# Substitutions in a nanobody against a bacterial SDR family oxidoreductase

The starting design is a 118-residue nanobody that rests its CDR3 loop against a strand and the flanking helices of a bacterial SDR family oxidoreductase. All structures and binding outcomes here are computed predictions, with no measurements behind them.

Target: MSNFKDQVALITGASSGIGAALAHELAREGANVVLLARRAERLETIASQIDPNGQRVLAIPCDVTKDGELDQAATFARSKFGKIDIVVANAGWSLKGNVENLRVNDYRRLWETNVFGVLSTIYATLDDLKKTQGRLVIISSLTLPVLEERGFLLQRANLLNQTGVRKSRG

Starting nanobody: QVQLVESGGGLVQPGGSLRLSCAASGFTFTSYEMNWYRQVPGQGLEWVTSISARGDAKYADSVKGRFTVSRDNPKSTVSLQMNSLKPEDTGVYYCMALHLSRLVRQHWGQGTQVTVSS

The predicted pose of the binder on its target:
């Protein structure tokens, strides 16, 4: 019947992908779900699909990289549902492209979400999980960009022929 | 268009009083919990008080007995009476409207400065 009846699950990165799928599944199994993501309109769509009346769902626009936003989101969750039993740290994204087309600041942005955003989620909810003897699930994608050396894909195919071959610009 | 406009801030001596007001428009005021936050120089944002849609007030320990929050639903205003002010009450005071339905909605004012100095 309901494997998670009356439990409260807080999910970051809840507006798409794995986070949204987990929110739907946990709600279907009887949980109250707290949905965190940056885009309010995407959250509204997911939340209305789960529970149009909003009694078992709370969607909170939240940027896990901004100071205090996770602490505030946890406070809202406690105000509505009284506790937090399950925390799913799923906010994350990955960089793609050649290293020569990326900047150090692109990597800083990645680490803000995928590392420090997860840590902030943990520390904002740790006391709650201790009180409920709850669960912490980390679905963190610490995906570093695929390092593409200049011409690496071509060099993988033409490694033995690297002799002044002029590359196309472009 | 949602607006929250704080007023009533200023300079006051320790032990004095101020009354802050927050005028709201552009949303259904009677369904929102109203909050006061403050930002003290060199510190983060601190919750001060809230008053529910039904009129139930809550206070931070640091202001209990000295501050009183109230709301006037017909006028769409919330007020903060601050008595026995201390230097540590100095900061920018923000009005915030909160609705915890399906989608959390929060609206913030621009803030009003309160300075408690001898």
């Amino acid at each position: 019947m309901s494997n998670f009846k009356d439990q409260v699950a807080l999910i970051t990165g809840a507006s798409s992908g794995i986070g949204a799928a987990l929110a739907h599944e946990l709600a279907r199994e009887g949980a109250n779900v707290v949905l965190l993501a940056r885009r309010a309109e995407r959250l509204e769509t997911i939340a209305s699909q789960i529970d149009p009346n909003g009694q078992r769902v709370l969607a909170i626009p939240c940027d896990v990289t901004k100071d205090g936003e996770l602490d505030q989101a946890a406070t809202f969750a406690r105000s509505k549902f009284g506790k937090i039993d399950i925390v799913v740290a799923n906010a994350g994204w990955s960089l793609k492209g050649n290293v020569e087309n990326l900047r150090v600041n692109d990597y800083r942005r990645l680490w803000e979400t995928n590392v420090f955003g997860v840590l902030s989620t943990i520390y904002a909810t740790l006391d709650d999980l201790k009180k409920t003897q709850g669960r912490l699930v980390i679905i963190s994608s610490l995906t570093l960009p695929v390092l593409e050396e200049r011409g690496f894909l071509l060099q993988r195919a033409n490694l033995l022929n690297q002799t002044g071959v002029r590359k196309s610009r472009g | 268009q949602v607006q929250l406009v704080e007023s009533g801030g200023g300079l006051v001596q320790p032990g004095g009083s101020l009354r802050l007001s927050c005028a709201a428009s552009g949303f259904t005021f009677t369904s929102y919990e109203m909050n006061w936050y403050r930002q003290v120089p060199g510190q983060g944002l601190e919750w001060v008080t809230s008053i529910s849609a039904r009129g139930d007030a809550k206070y931070a320990d640091s202001v209990k007995g000295r501050f009183t929050v109230s709301r006037d639903n017909p006028k769409s205003t919330v007020s903060l009476q601050m008595n026995s002010l201390k230097p540590e009450d100095t900061g920018v005071y923000y009005c915030m409207a909160l609705h915890l339905s399906r989608l959390v909605r929060q609206h913030w004012g621009q803030g009003t400065q309160v300075t408690v100095s001898s």

Numbering is sequential along each chain and follows no antibody scheme. Binder Arg102 and Val104 form backbone hydrogen bonds with Ala59 of the target strand, and Leu103 lies between them. Binder Leu98, Leu100 and Val104 gather around Phe76 on a target helix, while Ser101 and Gln106 make polar contacts with that helix. Each step alters the parent sequence, the best nanobody so far.

## Step 1: Leu98Phe/Ser101Glu

Consider Leu98Phe/Ser101Glu. Leu98 touches target Phe76, and the Ser101 backbone hydrogen-bonds to target Lys80. Relative to the parent sequence, predicted affinity is greatly lowered. The variant cannot be reliably placed on the target, and this step cannot separate added bulk from added charge.

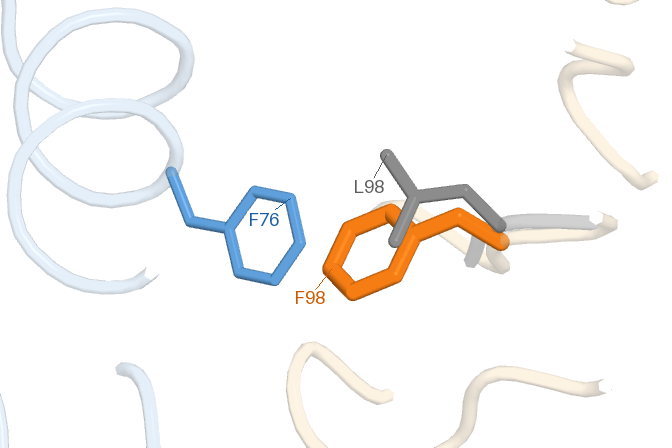
Leu98Phe overlaid on the parent pose near target Phe76, with the old side chain gray, the new one orange and target residues blue. Here and below, any dashes link polar atoms that lie close in one sampled model; the description keeps to bonds found in a majority of the models.

## Step 2: Leu103Ile

Leu103 lies against target Ala59 and Pro61. The Leu103Ile variant shows essentially unchanged predicted binding. Isoleucine keeps both contacts, probably because it is similar in size and hydrophobicity, although binder Arg102 loses touch with target Val57. The parent sequence keeps leucine.

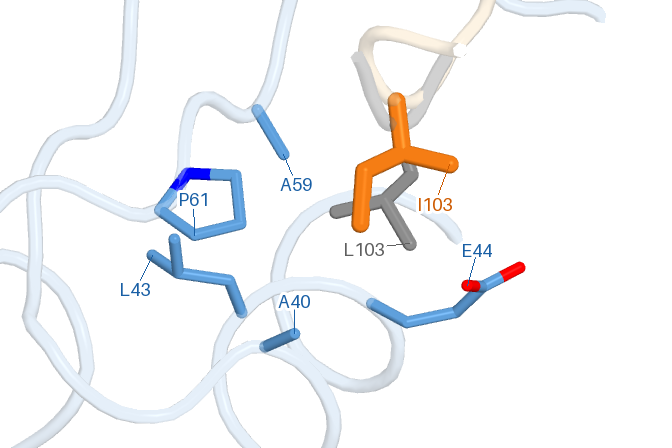
Leu103Ile beside target Ala40, Glu44, Ala59 and Pro61.

## Step 3: Ser101Asp/Gln106Arg

Ser101 bonds through its backbone to target Lys80, and Gln106 hydrogen-bonds to target Gln72. The predicted affinity conferred by Ser101Asp/Gln106Arg trails far behind that of the parent sequence. No dependable binding geometry emerges, and either new charge could be responsible.

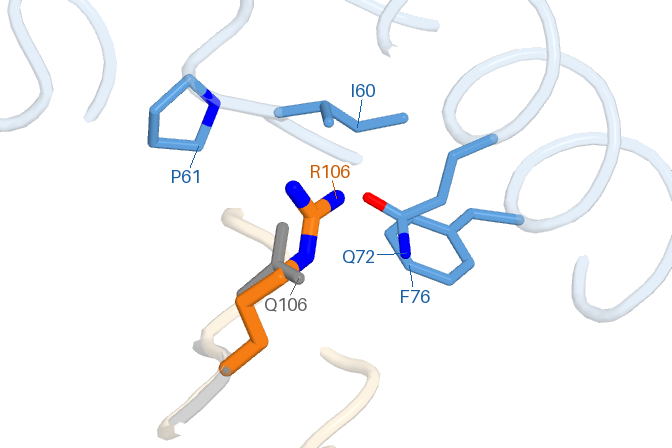
Gln106Arg overlaid on the parent pose near target Ile60, Pro61, Gln72 and Phe76.

## Step 4: Leu98Arg/Leu103Ile

Leu98 meets target Phe76, while Leu103 covers target Ala59 and Pro61. For Leu98Arg/Leu103Ile, the prediction is much worse binding, with no settled placement. Since Leu103Ile alone is tolerated, the likelier cause is a charged arginine beside the target's phenyl ring.

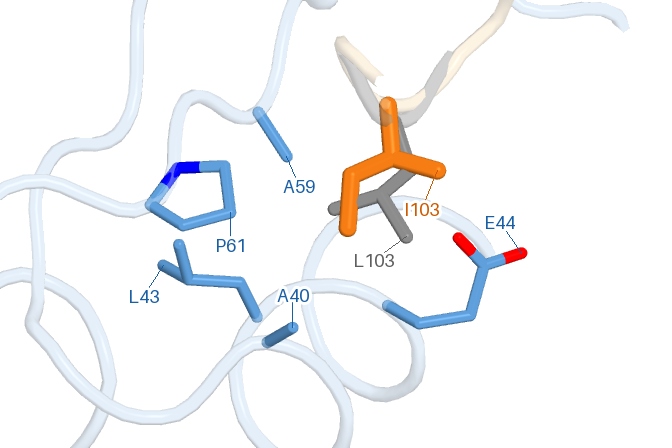
Leu103Ile with target Ala40, Leu43, Glu44, Ala59 and Pro61.

## Step 5: Arg102Val

Besides pairing with the target strand, Arg102 forms a salt bridge with target Glu44, hydrogen-bonds to the target Pro52 backbone, and lies along target Ala47, Ser48, Pro52, Gly54 and Val57. Applied to the parent sequence, Arg102Val is predicted to disfavor binding strongly. The complex becomes uncertain, plausibly because valine has neither the reach nor the charge for this site.

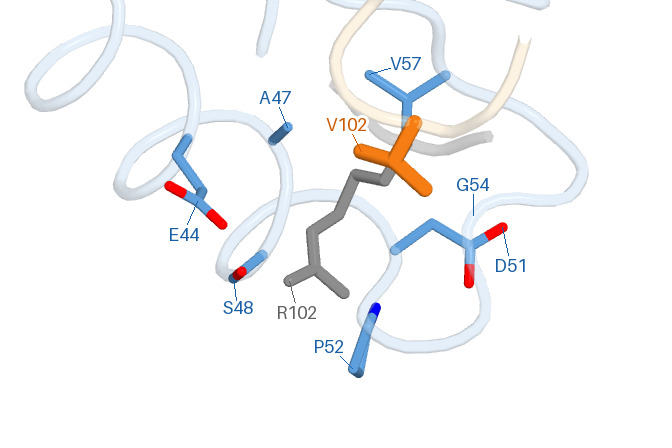
Arg102Val among target Glu44, Ala47, Ser48, Pro52 and Val57.

## Step 6: Leu98Asp/Leu103Phe

Consider Leu98Asp/Leu103Phe, which replaces the leucines facing target Phe76 and target Ala59 and Pro61, respectively. Computed affinity falls steeply, and no trustworthy pose is found. Burying a carboxylate could be costly, as could fitting a larger ring against the strand, but neither effect is isolated.

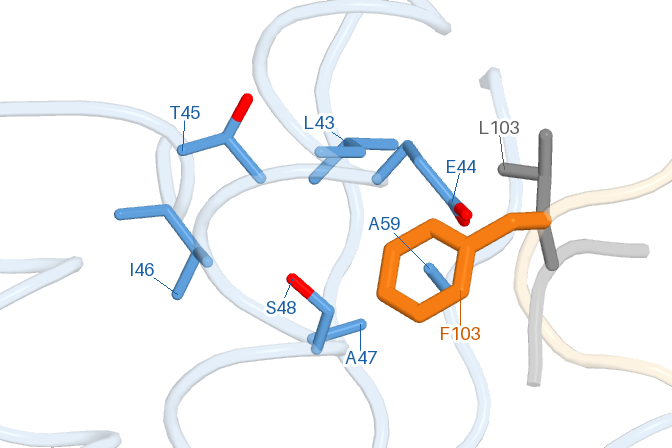
Leu103Phe overlaid on the parent pose near target Leu43, Glu44, Ala47 and Ala59.

## Step 7: Leu98Phe

Leu98, the neighbor of target Phe76, now changes alone. The Leu98Phe variant shows greatly reduced predicted binding and has no well-defined placement. This substitution is thus enough to account for step 1. Hydrophobicity alone seems insufficient here, and leucine's size and shape probably matter.

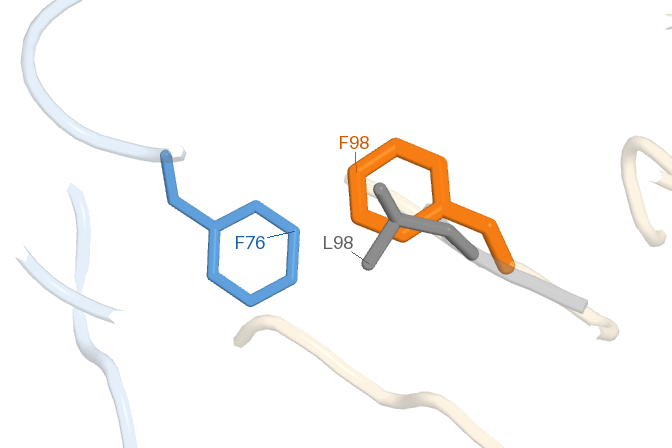
Leu98Phe next to target Phe76.

## Step 8: Gln106Trp

Gln106 offers a hydrogen bond to target Gln72. The predicted affinity conferred by Gln106Trp exceeds that of the parent sequence. Tryptophan gives up the bond but spreads across target Ile60, Pro61, Gln72 and Phe76, probably burying nonpolar surface between strand and helix.

Elsewhere, binder Leu103 gains contact with target Ala40, Ser101 loses its bond to target Lys80, and Arg102 no longer rests on target Pro52. Gln106Trp is carried forward.

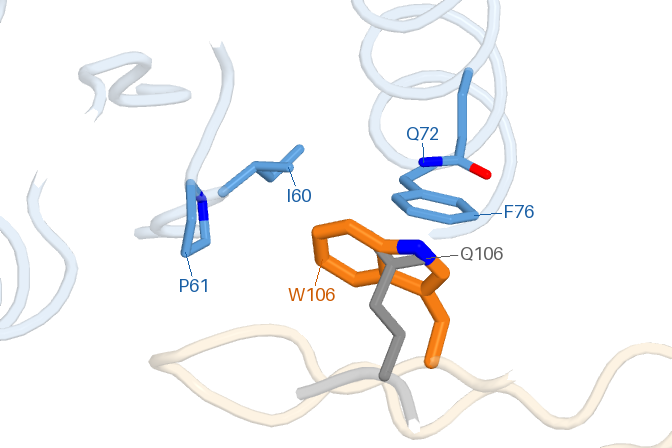
Gln106Trp with target Ile60, Pro61, Gln72 and Phe76.

## Step 9: Ser31Leu/Val104Ala

Ser31, in CDR1, makes no persistent target contact. Val104 touches target Leu58, Ile60 and Phe76 and pairs with the target Ala59 backbone. For Ser31Leu/Val104Ala, the prediction is better binding.

Ala104 keeps only the backbone bond and the contact with target Ile60, and Leu31 finds no lasting partner. The binder's Leu100 and Ser101 backbones now bond to target Lys80, Arg102 regains target Pro52, and Leu103 leaves target Ala40. A smaller side chain may let the loop settle, but neither substitution is tested alone, so neither can take the credit. Both are carried forward.

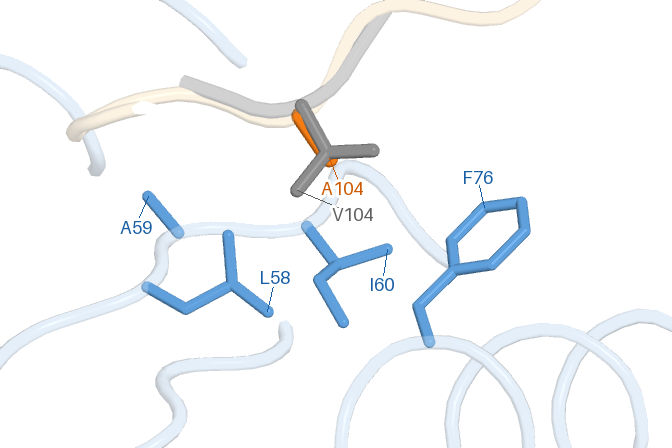
Val104Ala with target Leu58, Ala59, Ile60 and Phe76.

## Step 10: Leu100Val/Ala104Leu

Leu100 now nestles among target Leu58, Phe76 and Lys80, while Ala104 adjoins target Ala59 and Ile60. Applied to the parent sequence, Leu100Val/Ala104Leu strongly disfavors modelled binding. No reliable arrangement results. Valine may leave a gap, leucine may crowd the strand, or both.

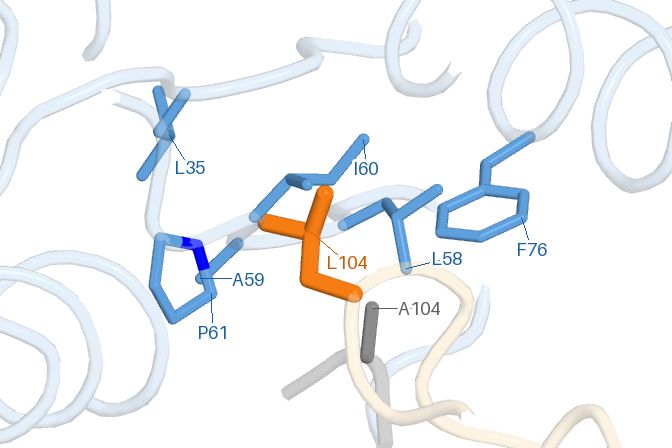
Ala104Leu overlaid on the parent pose near target Leu58, Ala59, Ile60 and Phe76.

## Step 11: Leu103Arg

Consider Leu103Arg, at the position covering target Ala59 and Pro61. Relative to the parent sequence, predicted affinity is lowered. Arginine only grazes target Ala40, Glu44, Leu58, Ala59 and Pro61, and binder Leu100 loses its bond to target Lys80. The variant apparently surrenders nonpolar contact without gaining a salt bridge.

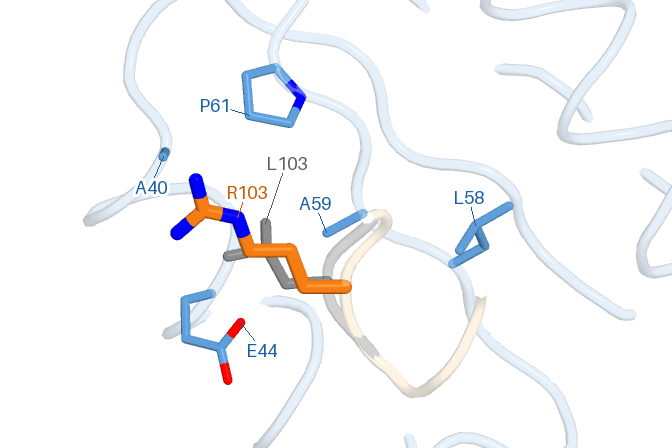
Leu103Arg with target Ala40, Glu44, Leu58, Ala59 and Pro61.

## Step 12: Trp106Tyr

Trp106 spans target Ile60, Pro61, Gln72 and Phe76. The Trp106Tyr variant shows reduced predicted binding. Tyrosine keeps only target Gln72 and Phe76, and the bond from binder Leu100 to target Lys80 disappears. The smaller ring seems able to cover the helix but not the strand as well.

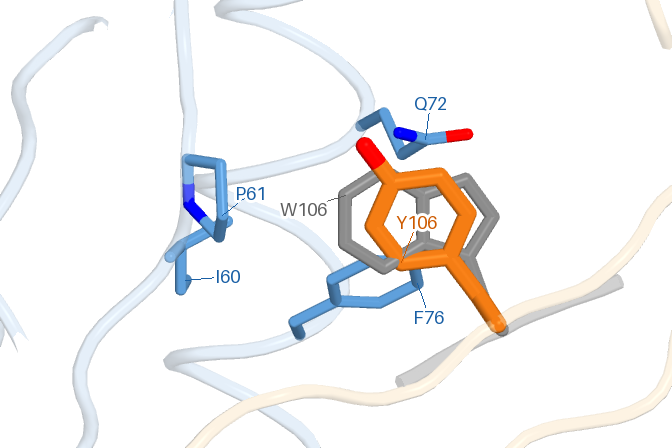
Trp106Tyr with target Ile60, Pro61, Gln72 and Phe76.

## Step 13: Trp106Asn

The same tryptophan, bridging target strand and helix, becomes asparagine. The expected affinity falls far short of that of the parent sequence. The binder has no convincing placement, presumably because a small amide cannot cover this largely nonpolar patch.

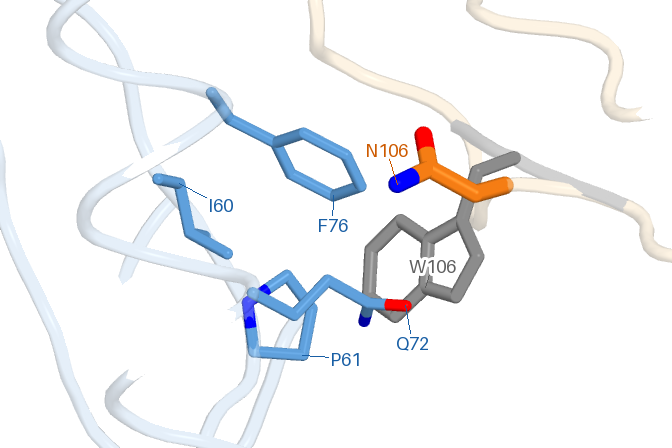
Trp106Asn overlaid on the parent pose near target Ile60, Pro61, Gln72 and Phe76.

## Step 14: Trp106Leu

Trp106Leu puts an aliphatic side chain on the patch that the indole covers. The prediction is much worse binding. Leucine reaches only target Phe76, and binder framework residue Trp108 loses a hydrogen bond to target Gln72. A broad, flat ring appears to matter more than hydrophobicity alone.

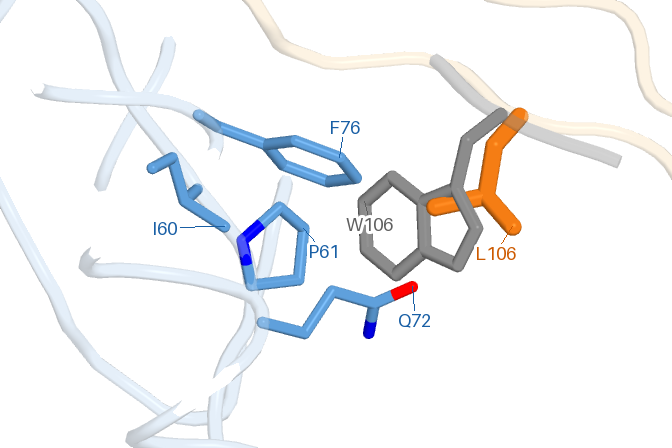
Trp106Leu with target Ile60, Pro61, Gln72 and Phe76.

## Step 15: Leu100Ile

Leu100 contacts target Leu58, Phe76 and Lys80, bonding to the last through its backbone. Applied to the parent sequence, Leu100Ile is predicted to disfavor binding. Isoleucine keeps those neighbors but loses the hydrogen bond, and binder Arg102 no longer rests on target Pro52. Branching next to the backbone may shift the loop.

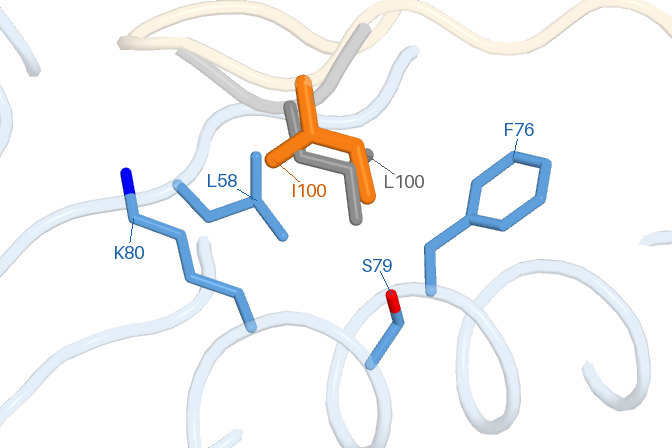
Leu100Ile with target Leu58, Phe76, Ser79 and Lys80.

## Step 16: Leu98Gln/Arg102Glu

Consider Leu98Gln/Arg102Glu, which replaces a neighbor of target Phe76 and the salt-bridge partner of target Glu44. Predicted affinity is sharply lowered, and the pose is unresolved. Charge repulsion and lost nonpolar contact are both plausible causes.

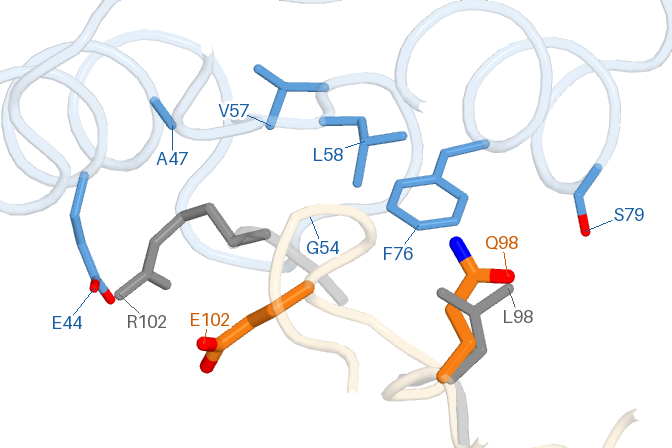
Leu98Gln/Arg102Glu overlaid on the parent pose near target Glu44, Ala47, Val57, Leu58 and Phe76.

## The resulting design: Ser31Leu/Val104Ala/Gln106Trp

The best design overall: QVQLVESGGGLVQPGGSLRLSCAASGFTFTLYEMNWYRQVPGQGLEWVTSISARGDAKYADSVKGRFTVSRDNPKSTVSLQMNSLKPEDTGVYYCMALHLSRLARWHWGQGTQVTVSS

Its predicted binding is far better than that of the starting design, and its interface is modelled with moderate confidence. CDR3 dominates, with binder Met96 also touching target Phe76 and framework Trp108 bonding to target Gln72.

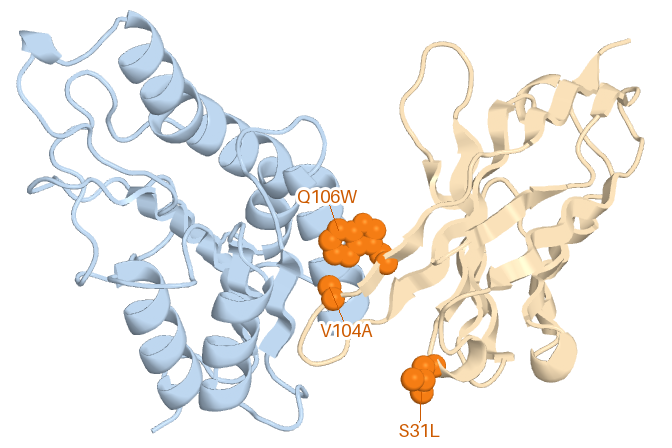
The final complex, with the target pale blue, the binder pale orange and the side chains that differ from the start as orange spheres.

## What this target wants from a binder

The predictions favor a CDR3 whose backbone bonds to target Ala59 and Lys80 while nonpolar side chains surround target Phe76. On the binder, they favor leucine at 98 and 100, arginine at 102 to reach target Glu44, leucine or isoleucine at 103, and tryptophan at 106 to bridge strand and helix. Alanine suits 104, though the evidence comes only in combination with Leu31.

They disfavor phenylalanine and probably charged or polar residues at 98, β-branching at 100, loss of arginine at 102, arginine at 103, and smaller side chains at 106. Acidic residues at 101, phenylalanine at 103 and leucine at 104 appear only in unfavorable pairs, so their individual effects remain unknown.